Target, the ribonuclease P protein component from Rikenellaceae: MTKVERLHTEGKKYYSYPYRLYVLDNTDGDADETVISVPKKIFKRAVKRNLVRRRTREALRHIKKECPDFAGKDILMVYTANEILEYGKIAECLSNALAKVAQGA
Starting binder, an antibody Fv given as heavy-chain then light-chain: VH: QVQLQESGPGLVKPSETLSLTCTVSGGSISPGFVKWTWIRQSPGKGLEWIGHIFLGGITNYNPSLKSRLTISIDTSKTQFSLKLSSVTAADTAIYYCVRYKGVPPNTIWGQGTMVTVSS VL: DIQMTQSPSSLSASVGDRVTITCQASQDIGGEFNWYQQKPGKAPKLLIYDVSNLQTGVPSRFSGSGSGTDFTFTISSLQPEDIATYFCQHYFYSSRAFGGGTKVEIK

Predicted complex (target, then binder):
Amino acid sequence: MTKVERLHTEGKKYYSYPYRLYVLDNTDGDADETVISVPKKIFKRAVKRNLVRRRTREALRHIKKECPDFAGKDILMVYTANEILEYGKIAECLSNALAKVAQGA
Amino acid sequence: QVQLQESGPGLVKPSETLSLTCTVSGGSISPGFVKWTWIRQSPGKGLEWIGHIFLGGITNYNPSLKSRLTISIDTSKTQFSLKLSSVTAADTAIYYCVRYKGVPPNTIWGQGTMVTVSS
Amino acid sequence: DIQMTQSPSSLSASVGDRVTITCQASQDIGGEFNWYQQKPGKAPKLLIYDVSNLQTGVPSRFSGSGSGTDFTFTISSLQPEDIATYFCQHYFYSSRAFGGGTKVEIK
């Protein structure tokens, strides 16, 4: 079973539009893994999906720098909006979702 | 205990820039899931979110104010600020600074400062 | 922009009465929805976050419910110290808007 399949099946679910998160504790001692999924059925053009992924990764790097208390977790991040959000909105929405993960809500 | 206090001129002339500072005491402008927020309250518009700054420099602004608005943060002085250019009488309000933190949410409000825009 | 329509704008009730305030969003905002209390001359105070969760120190006579576009705030037994203006607020989609407020008075 792939890491993505395990996250989707067994992961604890967190939601803050447009992000749906699936989270497992990383108990294996490996580096934490984050997977960003932008569904092809919502964005058929790869350039649009890659833009969303890039903005999400940039936001995540910023959040990890400022908010380290969600370390030790493997996370699948699914983007569910049908539009490409501005970076500030992506950063805020992702940070809201990850705040729930850090608090164990 | 963290406390927030607004400061700045209470009277601003039309077309000038409103400038306010929020001083954070009893704690730091630390990293974390915190949004340093400005909200105003007026008889005509009630409570209105102005915008906030988070993650050390990222801003989200109310679209109705965005073209005139700058929010900034100075971690060394434990302060964040608001500048609103080209003010009119419609900008007359009580201005609050607010720390909004996480889940479960923790909100800490300043006492508010009255700003009047008048000739 | 998401509009918040709050009703009523004011109400009077007796001590011990059940008080209900409603708020309607112009579009589905999920559960990113809060209630605030404001007493005269004071800053607003968060009472209920994410629809139904009481903030620390908030009495259990306060409650919230709803989903999507329709939200309800209830005081099960009105007390004299509950005289205030109450505001709904959403934070959906990294935006924020408040309802127009409901002034609650004692008869």

Ribonuclease P is the enzyme that trims the leading end of precursor tRNAs, and this is its protein subunit. Everything below about structure or binding comes from computed models, so read each effect as a prediction, not a measurement. Residues are numbered sequentially along each chain.

The site is mostly helical. One target stretch, H62, I63 and E66, lies near a second that runs from Y87 to Q103. Between them is a greasy patch made of I63, C67, L98 and A99, and acidic residues E66, E86 and E92 sit around it. In the starting model, heavy-chain F33 covers the greasy patch, L55 rests on H62, I63 and E66, and F54 lies against A91 and E92. Heavy-chain K66 and light-chain R96 form salt bridges with E86 and E92. Light-chain F92 and Y93 reach Y17 at the edge.

Each variant below is compared with the reference, meaning the best design so far. A mutation is carried forward only when its variant is predicted to bind better.

### Heavy-chain V103A

Does the V103A variant bind the target less well than the reference? In the reference, heavy-chain V103 sits in CDR-H3 and packs against the target's K100.

No, it is predicted to bind just as well, and the reference stays as it is. A103 loses K100 but touches the target's A99 and Q103 instead. Both side chains are small and nonpolar, so the exchange probably costs little.

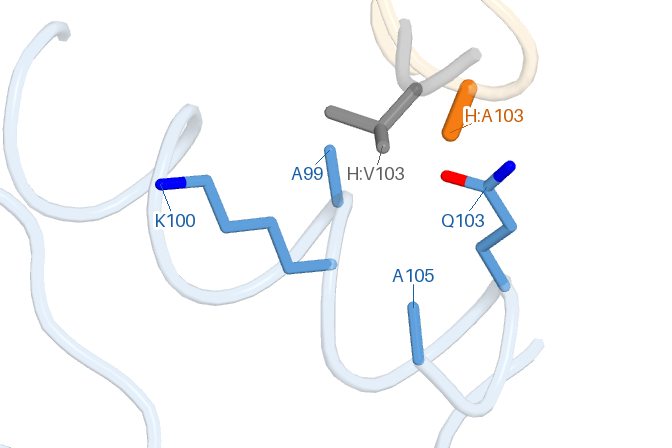
Heavy-chain V103A, with the old side chain in gray, the new one in orange and target residues A99, K100, Q103 and A105 in blue. Throughout, dashed lines are the polar contacts of just the one model drawn; the text goes by what most predictions agree on, which may be fewer bonds.

### Heavy-chain F33H with light-chain S94E

Is the variant carrying F33H and S94E a stronger binder? Heavy-chain F33, in CDR-H1, packs on the target's I63, C67, S95, L98 and A99. Light-chain S94, in CDR-L3, packs on K89 and E92.

No, it's predicted to be a weaker binder, so neither mutation is kept. H33 gains hydrogen bonds to S95 but no longer packs on I63 or L98. E94 keeps K89 and loses E92. A polar ring may suit the greasy patch poorly, and a second acid near E92 may be repelled, but the pair can't be separated here.

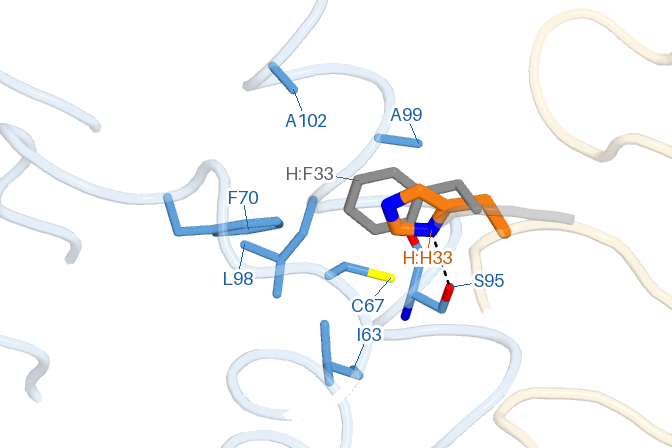
Heavy-chain F33H beside target residues I63, C67, F70, S95, L98, A99 and A102.

### Heavy-chain F33Y with light-chain Y93R

Will F33Y and Y93R together let the binder engage the target more strongly? F33 covers the greasy patch as before. Light-chain Y93, in CDR-L3, packs on the target's Y17 and L85 and hydrogen-bonds to E83.

Yes, more strongly, according to the prediction, and both mutations join the reference. Y33 keeps most of the old packing, though not that on I63. R93 still packs on Y17 and now forms a salt bridge with E83. Placing a positive charge beside an acid is a plausible source of the gain, but the models don't show how much each mutation contributes.

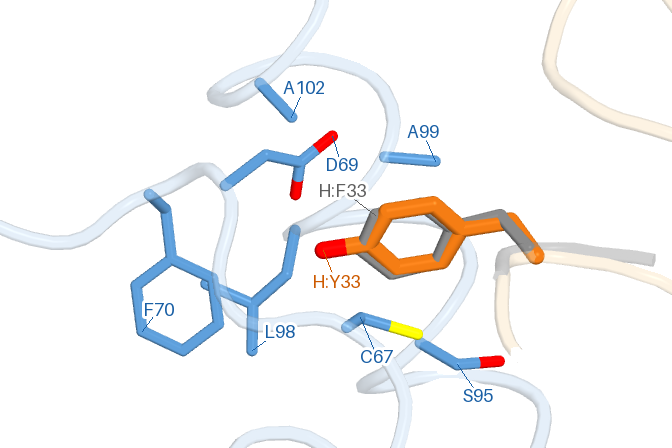
Heavy-chain F33Y beside target residues C67, D69, F70, S95, L98, A99 and A102.

### Heavy-chain P31L

Does P31L leave the binding affinity of the binder intact? Heavy-chain P31, in CDR-H1, packs on the target's E66.

No, affinity is predicted to drop, and P31 stays. L31 makes no lasting contact with the target, so the packing on E66 is gone. Heavy-chain V103 also shifts, trading its contact with K100 and its backbone hydrogen bond to Q103 for packing on Q103. The lost E66 contact is the likeliest reason, though the shift in CDR-H3 may matter too.

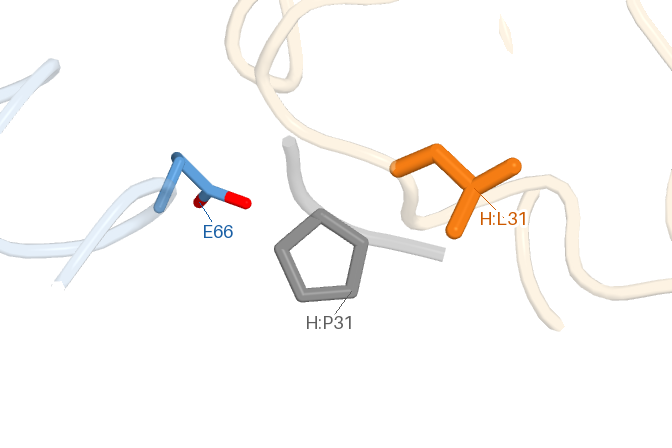
Heavy-chain P31L beside target residue E66.

### Heavy-chain L55Y

Does the L55Y variant bind the target less well than the reference? Heavy-chain L55, in CDR-H2, packs on the target's H62, I63 and E66.

Yes, far less well, by prediction, and L55 stays. The contacts alone don't explain this. Y55 still packs on H62 and I63, adds A59, A91 and S95, and hydrogen-bonds to the backbone of A91. It does lose its packing on E66. Perhaps the larger side chain is a poor fit in a space that suits leucine, but that is only an inference.

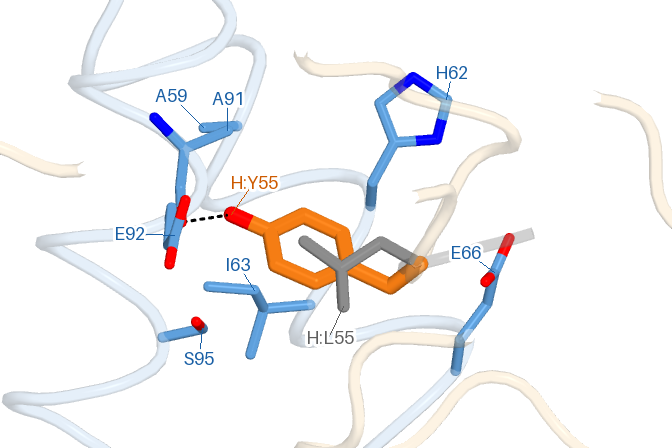
Heavy-chain L55Y beside target residues A59, H62, I63, E66, A91, E92 and S95.

### Heavy-chain L55T

Is the L55T variant a stronger binder? The residue replaced is again L55, with its packing on H62, I63 and E66.

No, it's predicted to be a much weaker binder, and the reference is unchanged. The model doesn't settle on a dependable placement for this variant, so its contacts can't be read. Threonine is smaller and more polar than leucine, and would probably fill the greasy contact less well.

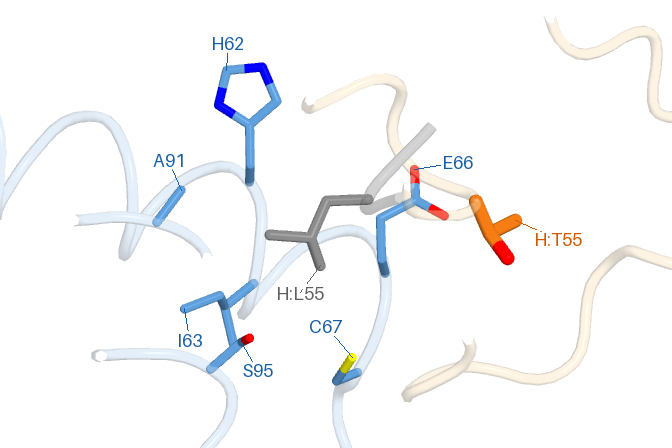
Heavy-chain L55T, laid onto the earlier design's pose, beside target residues H62, I63, E66, C67, A91 and S95.

### Heavy-chain Y33W with heavy-chain G56A

Will Y33W and G56A together let the binder engage the target more strongly? Y33 packs on the target's C67, S95, L98 and A99. Heavy-chain G56, in CDR-H2, only grazes E66.

No, about as strongly, on the prediction, so neither is carried forward. W33 reaches further, adding I63, F70 and A102 along with a hydrogen bond to D69, and A56 now packs on E66. Light-chain S94, however, loses its hydrogen bond to E92. Tryptophan is also a large aromatic, which may be why the patch accepts it, but the added contacts bring no predicted gain.

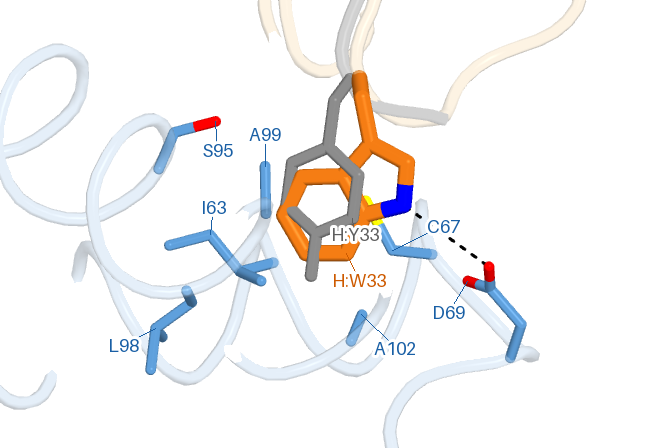
Heavy-chain Y33W beside target residues I63, C67, D69, S95, L98, A99 and A102.

### Light-chain S94D

Does S94D leave the binding affinity of the binder intact? Light-chain S94 packs on the target's K89 and E92 and hydrogen-bonds to E92.

Yes, affinity is predicted to be intact, and with no gain the reference keeps its serine. D94 still packs on K89 but loses both contacts with E92, as might be expected when two acids meet. Heavy-chain K35 gains a salt bridge with E92, which may make up for the loss.

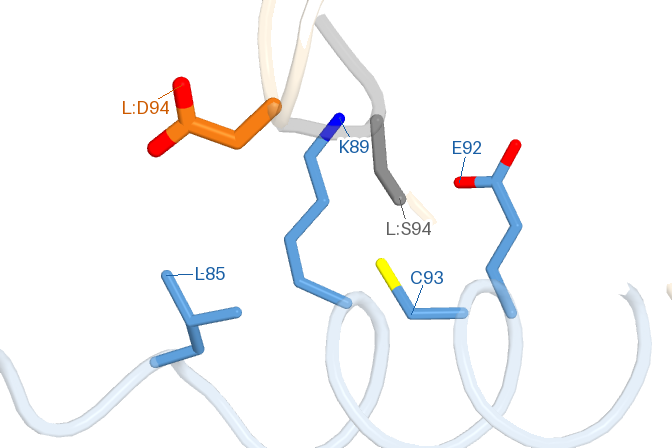
Light-chain S94D beside target residues L85, K89, E92 and C93.

### Heavy-chain L55K

Does the L55K variant bind the target less well than the reference? L55 is still the residue packed on H62, I63 and E66.

Yes, far less well, by prediction, and leucine stays. The modelled placement is too uncertain to read contacts from. Lysine could in principle meet the acid at E66, but its charge probably sits badly where leucine makes nonpolar contact with I63.

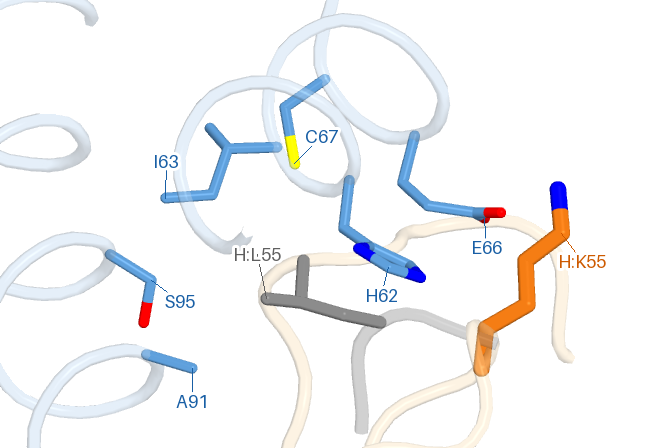
Heavy-chain L55K, laid onto the earlier design's pose, beside target residues H62, I63, E66, C67, A91 and S95.

### Heavy-chain F54K with light-chain R96A

Is the variant carrying F54K and R96A a stronger binder? Heavy-chain F54, in CDR-H2, packs on the target's A91 and E92. Light-chain R96, in CDR-L3, forms a salt bridge with E92.

No, it's predicted to be a much weaker binder, and both original residues stay. No trustworthy placement emerges, so there are no new contacts to describe. The variant gives up an aromatic side chain and a positive charge that both meet E92. Either loss could hurt, and this variant can't say which matters more.

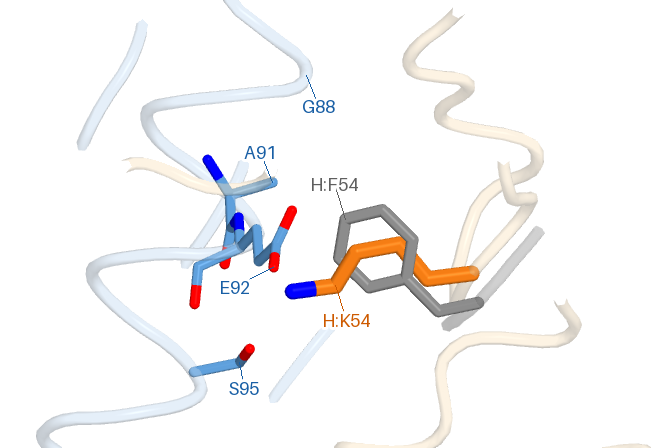
Heavy-chain F54K, laid onto the earlier design's pose, beside target residues G88, A91, E92 and S95.

### Heavy-chain V103M

Will V103M let the binder engage the target more strongly? In the current reference, V103 packs on the target's A99 and K100, and its backbone hydrogen-bonds to Q103.

Yes, more strongly, on the prediction, and M103 joins the reference alongside Y33 and light-chain R93. M103 keeps all of those contacts and also packs on N96. The longer, still nonpolar side chain probably covers more of the helix.

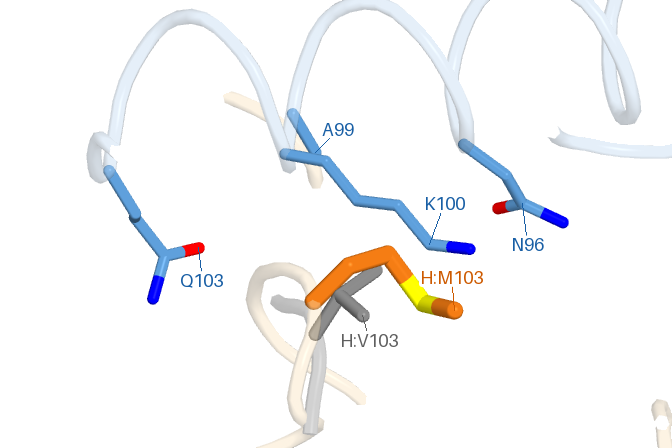
Heavy-chain V103M beside target residues N96, A99, K100 and Q103.

### Heavy-chain Y33L

Does Y33L leave the binding affinity of the binder intact? In the new reference, Y33 packs on I63, C67, S95, L98 and A99.

No, affinity is predicted to drop sharply, and Y33 stays. L33 keeps I63, C67 and S95 but no longer reaches L98 or A99. Nearby, the backbone hydrogen bond between heavy-chain G32 and E66 disappears. Leucine is greasy but lacks an aromatic ring, and probably covers too little of the patch.

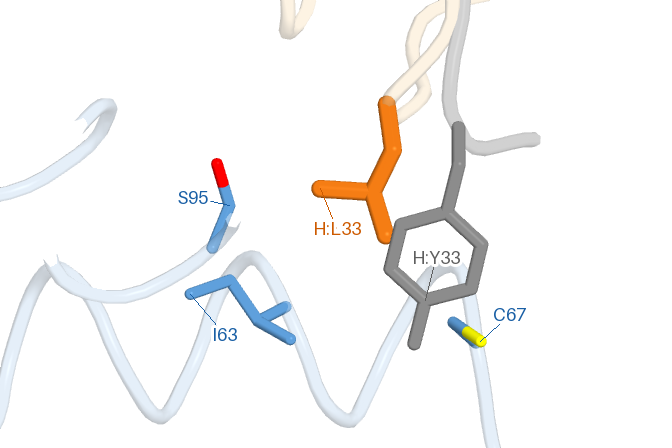
Heavy-chain Y33L, with the old binder laid onto the new pose, beside target residues I63, C67 and S95.

### Heavy-chain Y33F with light-chain Y91R

Does the variant carrying Y33F and Y91R bind the target less well than the reference? Y33 covers the greasy patch, while light-chain Y91, in CDR-L3, only brushes N96.

Yes, less well, by prediction, and neither mutation is kept. F33 holds on to C67, S95, L98 and A99 but loses I63, and R91 makes no lasting contact. Heavy-chain L55 also loses H62, and M103 loses N96. Phenylalanine lacks tyrosine's hydroxyl, but the drop can't be assigned to either mutation.

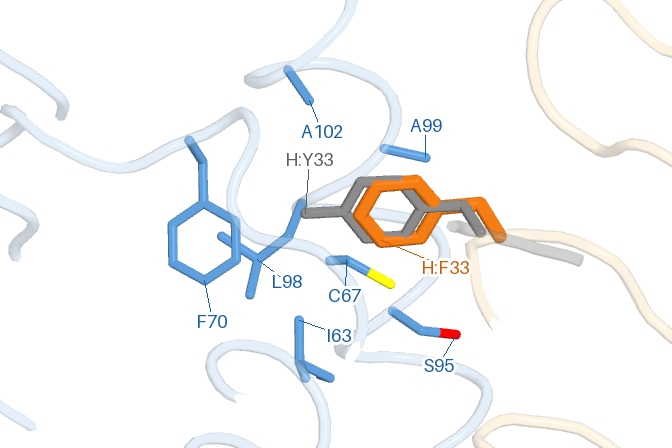
Heavy-chain Y33F beside target residues I63, C67, F70, S95, L98, A99 and A102.

### Heavy-chain Y33R

Is the Y33R variant a stronger binder? The residue replaced is the same Y33, packed on I63, C67, S95, L98 and A99.

No, it's predicted to be a weaker binder, and tyrosine stays. R33 gains a salt bridge with D69 and hydrogen bonds to S95, yet it packs only on C67 and A99. The G32 hydrogen bond to E66 is lost as well. The new polar contacts probably don't repay the lost greasy ones.

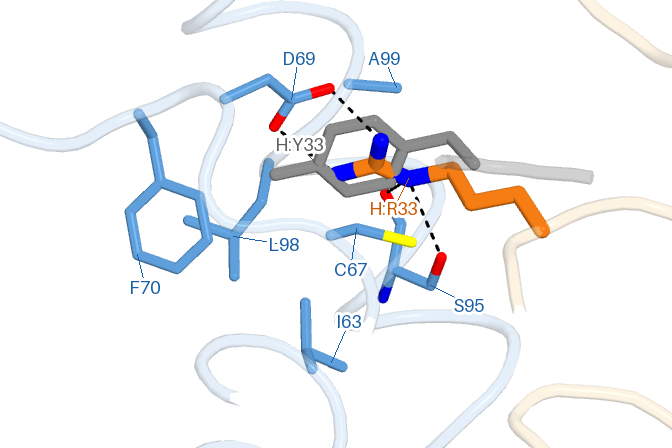
Heavy-chain Y33R beside target residues I63, C67, D69, F70, S95, L98 and A99.

### Heavy-chain F54Y

Will F54Y let the binder engage the target more strongly? F54 packs on the target's A91 and E92.

No, far less strongly, on the prediction, and F54 stays. The model again gives no placement firm enough to show contacts, so the cause remains open. The mutation adds only a hydroxyl to the ring, which suggests that extra polarity or size is unwelcome here.

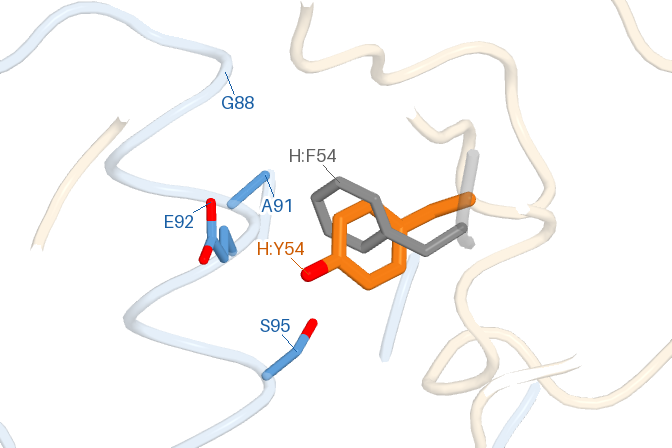
Heavy-chain F54Y beside target residues G88, A91, E92 and S95.

### Heavy-chain Y33T with light-chain D50W

Do Y33T and D50W together leave the binding affinity of the binder intact? Y33 covers the greasy patch, and light-chain D50, in CDR-L2, forms a salt bridge with the target's K100.

No, affinity is predicted to drop sharply, and both original residues stay. T33 packs only on I63. W50 packs on K100 and Q103, but the salt bridge is gone. Threonine is probably too small to cover the patch, though losing D50's charge may contribute.

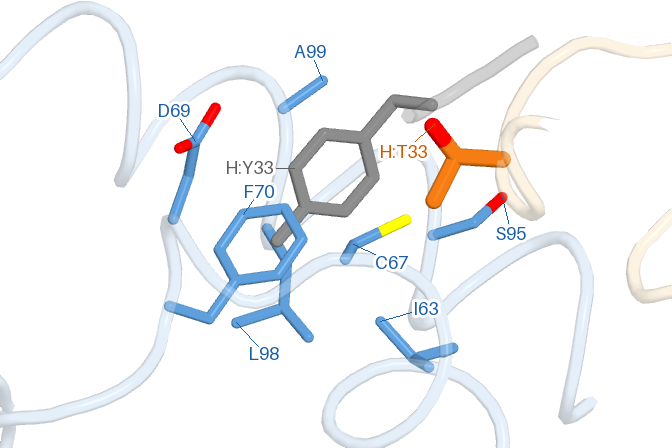
Heavy-chain Y33T beside target residues I63, C67, D69, F70, S95, L98 and A99.

### What this target wants from a binder

The best design overall is the last reference. It carries heavy-chain F33Y and V103M and light-chain Y93R, and is predicted to bind better than the starting antibody.

Final binder, heavy-chain then light-chain: VH: QVQLQESGPGLVKPSETLSLTCTVSGGSISPGYVKWTWIRQSPGKGLEWIGHIFLGGITNYNPSLKSRLTISIDTSKTQFSLKLSSVTAADTAIYYCVRYKGMPPNTIWGQGTMVTVSS VL: DIQMTQSPSSLSASVGDRVTITCQASQDIGGEFNWYQQKPGKAPKLLIYDVSNLQTGVPSRFSGSGSGTDFTFTISSLQPEDIATYFCQHYFRSSRAFGGGTKVEIK

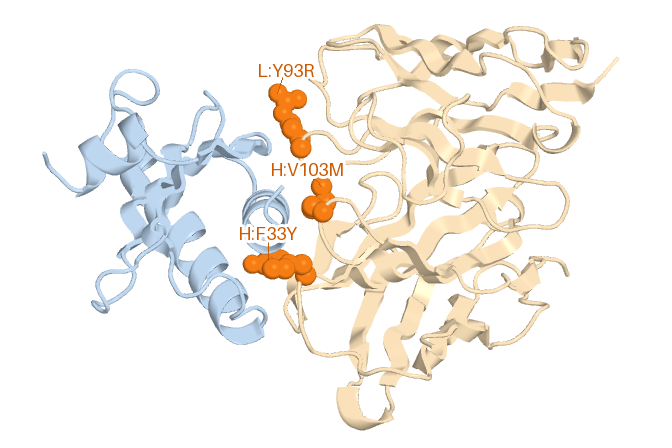
The whole final complex, with the target in pale blue, the binder in pale orange and the side chains that differ from the start as orange spheres.

The predictions favor a large aromatic at heavy-chain 33, set over I63, C67, L98 and A99. Leucine and arginine fare worse there on their own, and histidine and threonine do so alongside a second mutation. Tyrosine looks preferable to phenylalanine, but both comparisons included another change. Tryptophan, tested with G56A, brings no gain.

Heavy-chain 55 calls for leucine against H62, I63 and E66, since tyrosine, threonine and lysine are all predicted to be far worse. Heavy-chain 54 favors phenylalanine, and even tyrosine is costly. Proline at 31 is worth keeping for its contact with E66. At 103, a long, nonpolar methionine is favored over valine, while alanine merely matches valine.

Charge matters around the edges. Positive side chains suit the target's acids, as light-chain R96 does with E92 and R93 with E83, although neither was tested alone. Light-chain D50 offers the matching negative charge to K100, with the same caveat. At light-chain 94, near E92, aspartate is tolerated without benefit, so serine remains a sound choice. Above all, avoid trading greasy coverage at the center for new polar contacts: at heavy-chain 33, arginine gains a salt bridge and is still predicted to bind less well.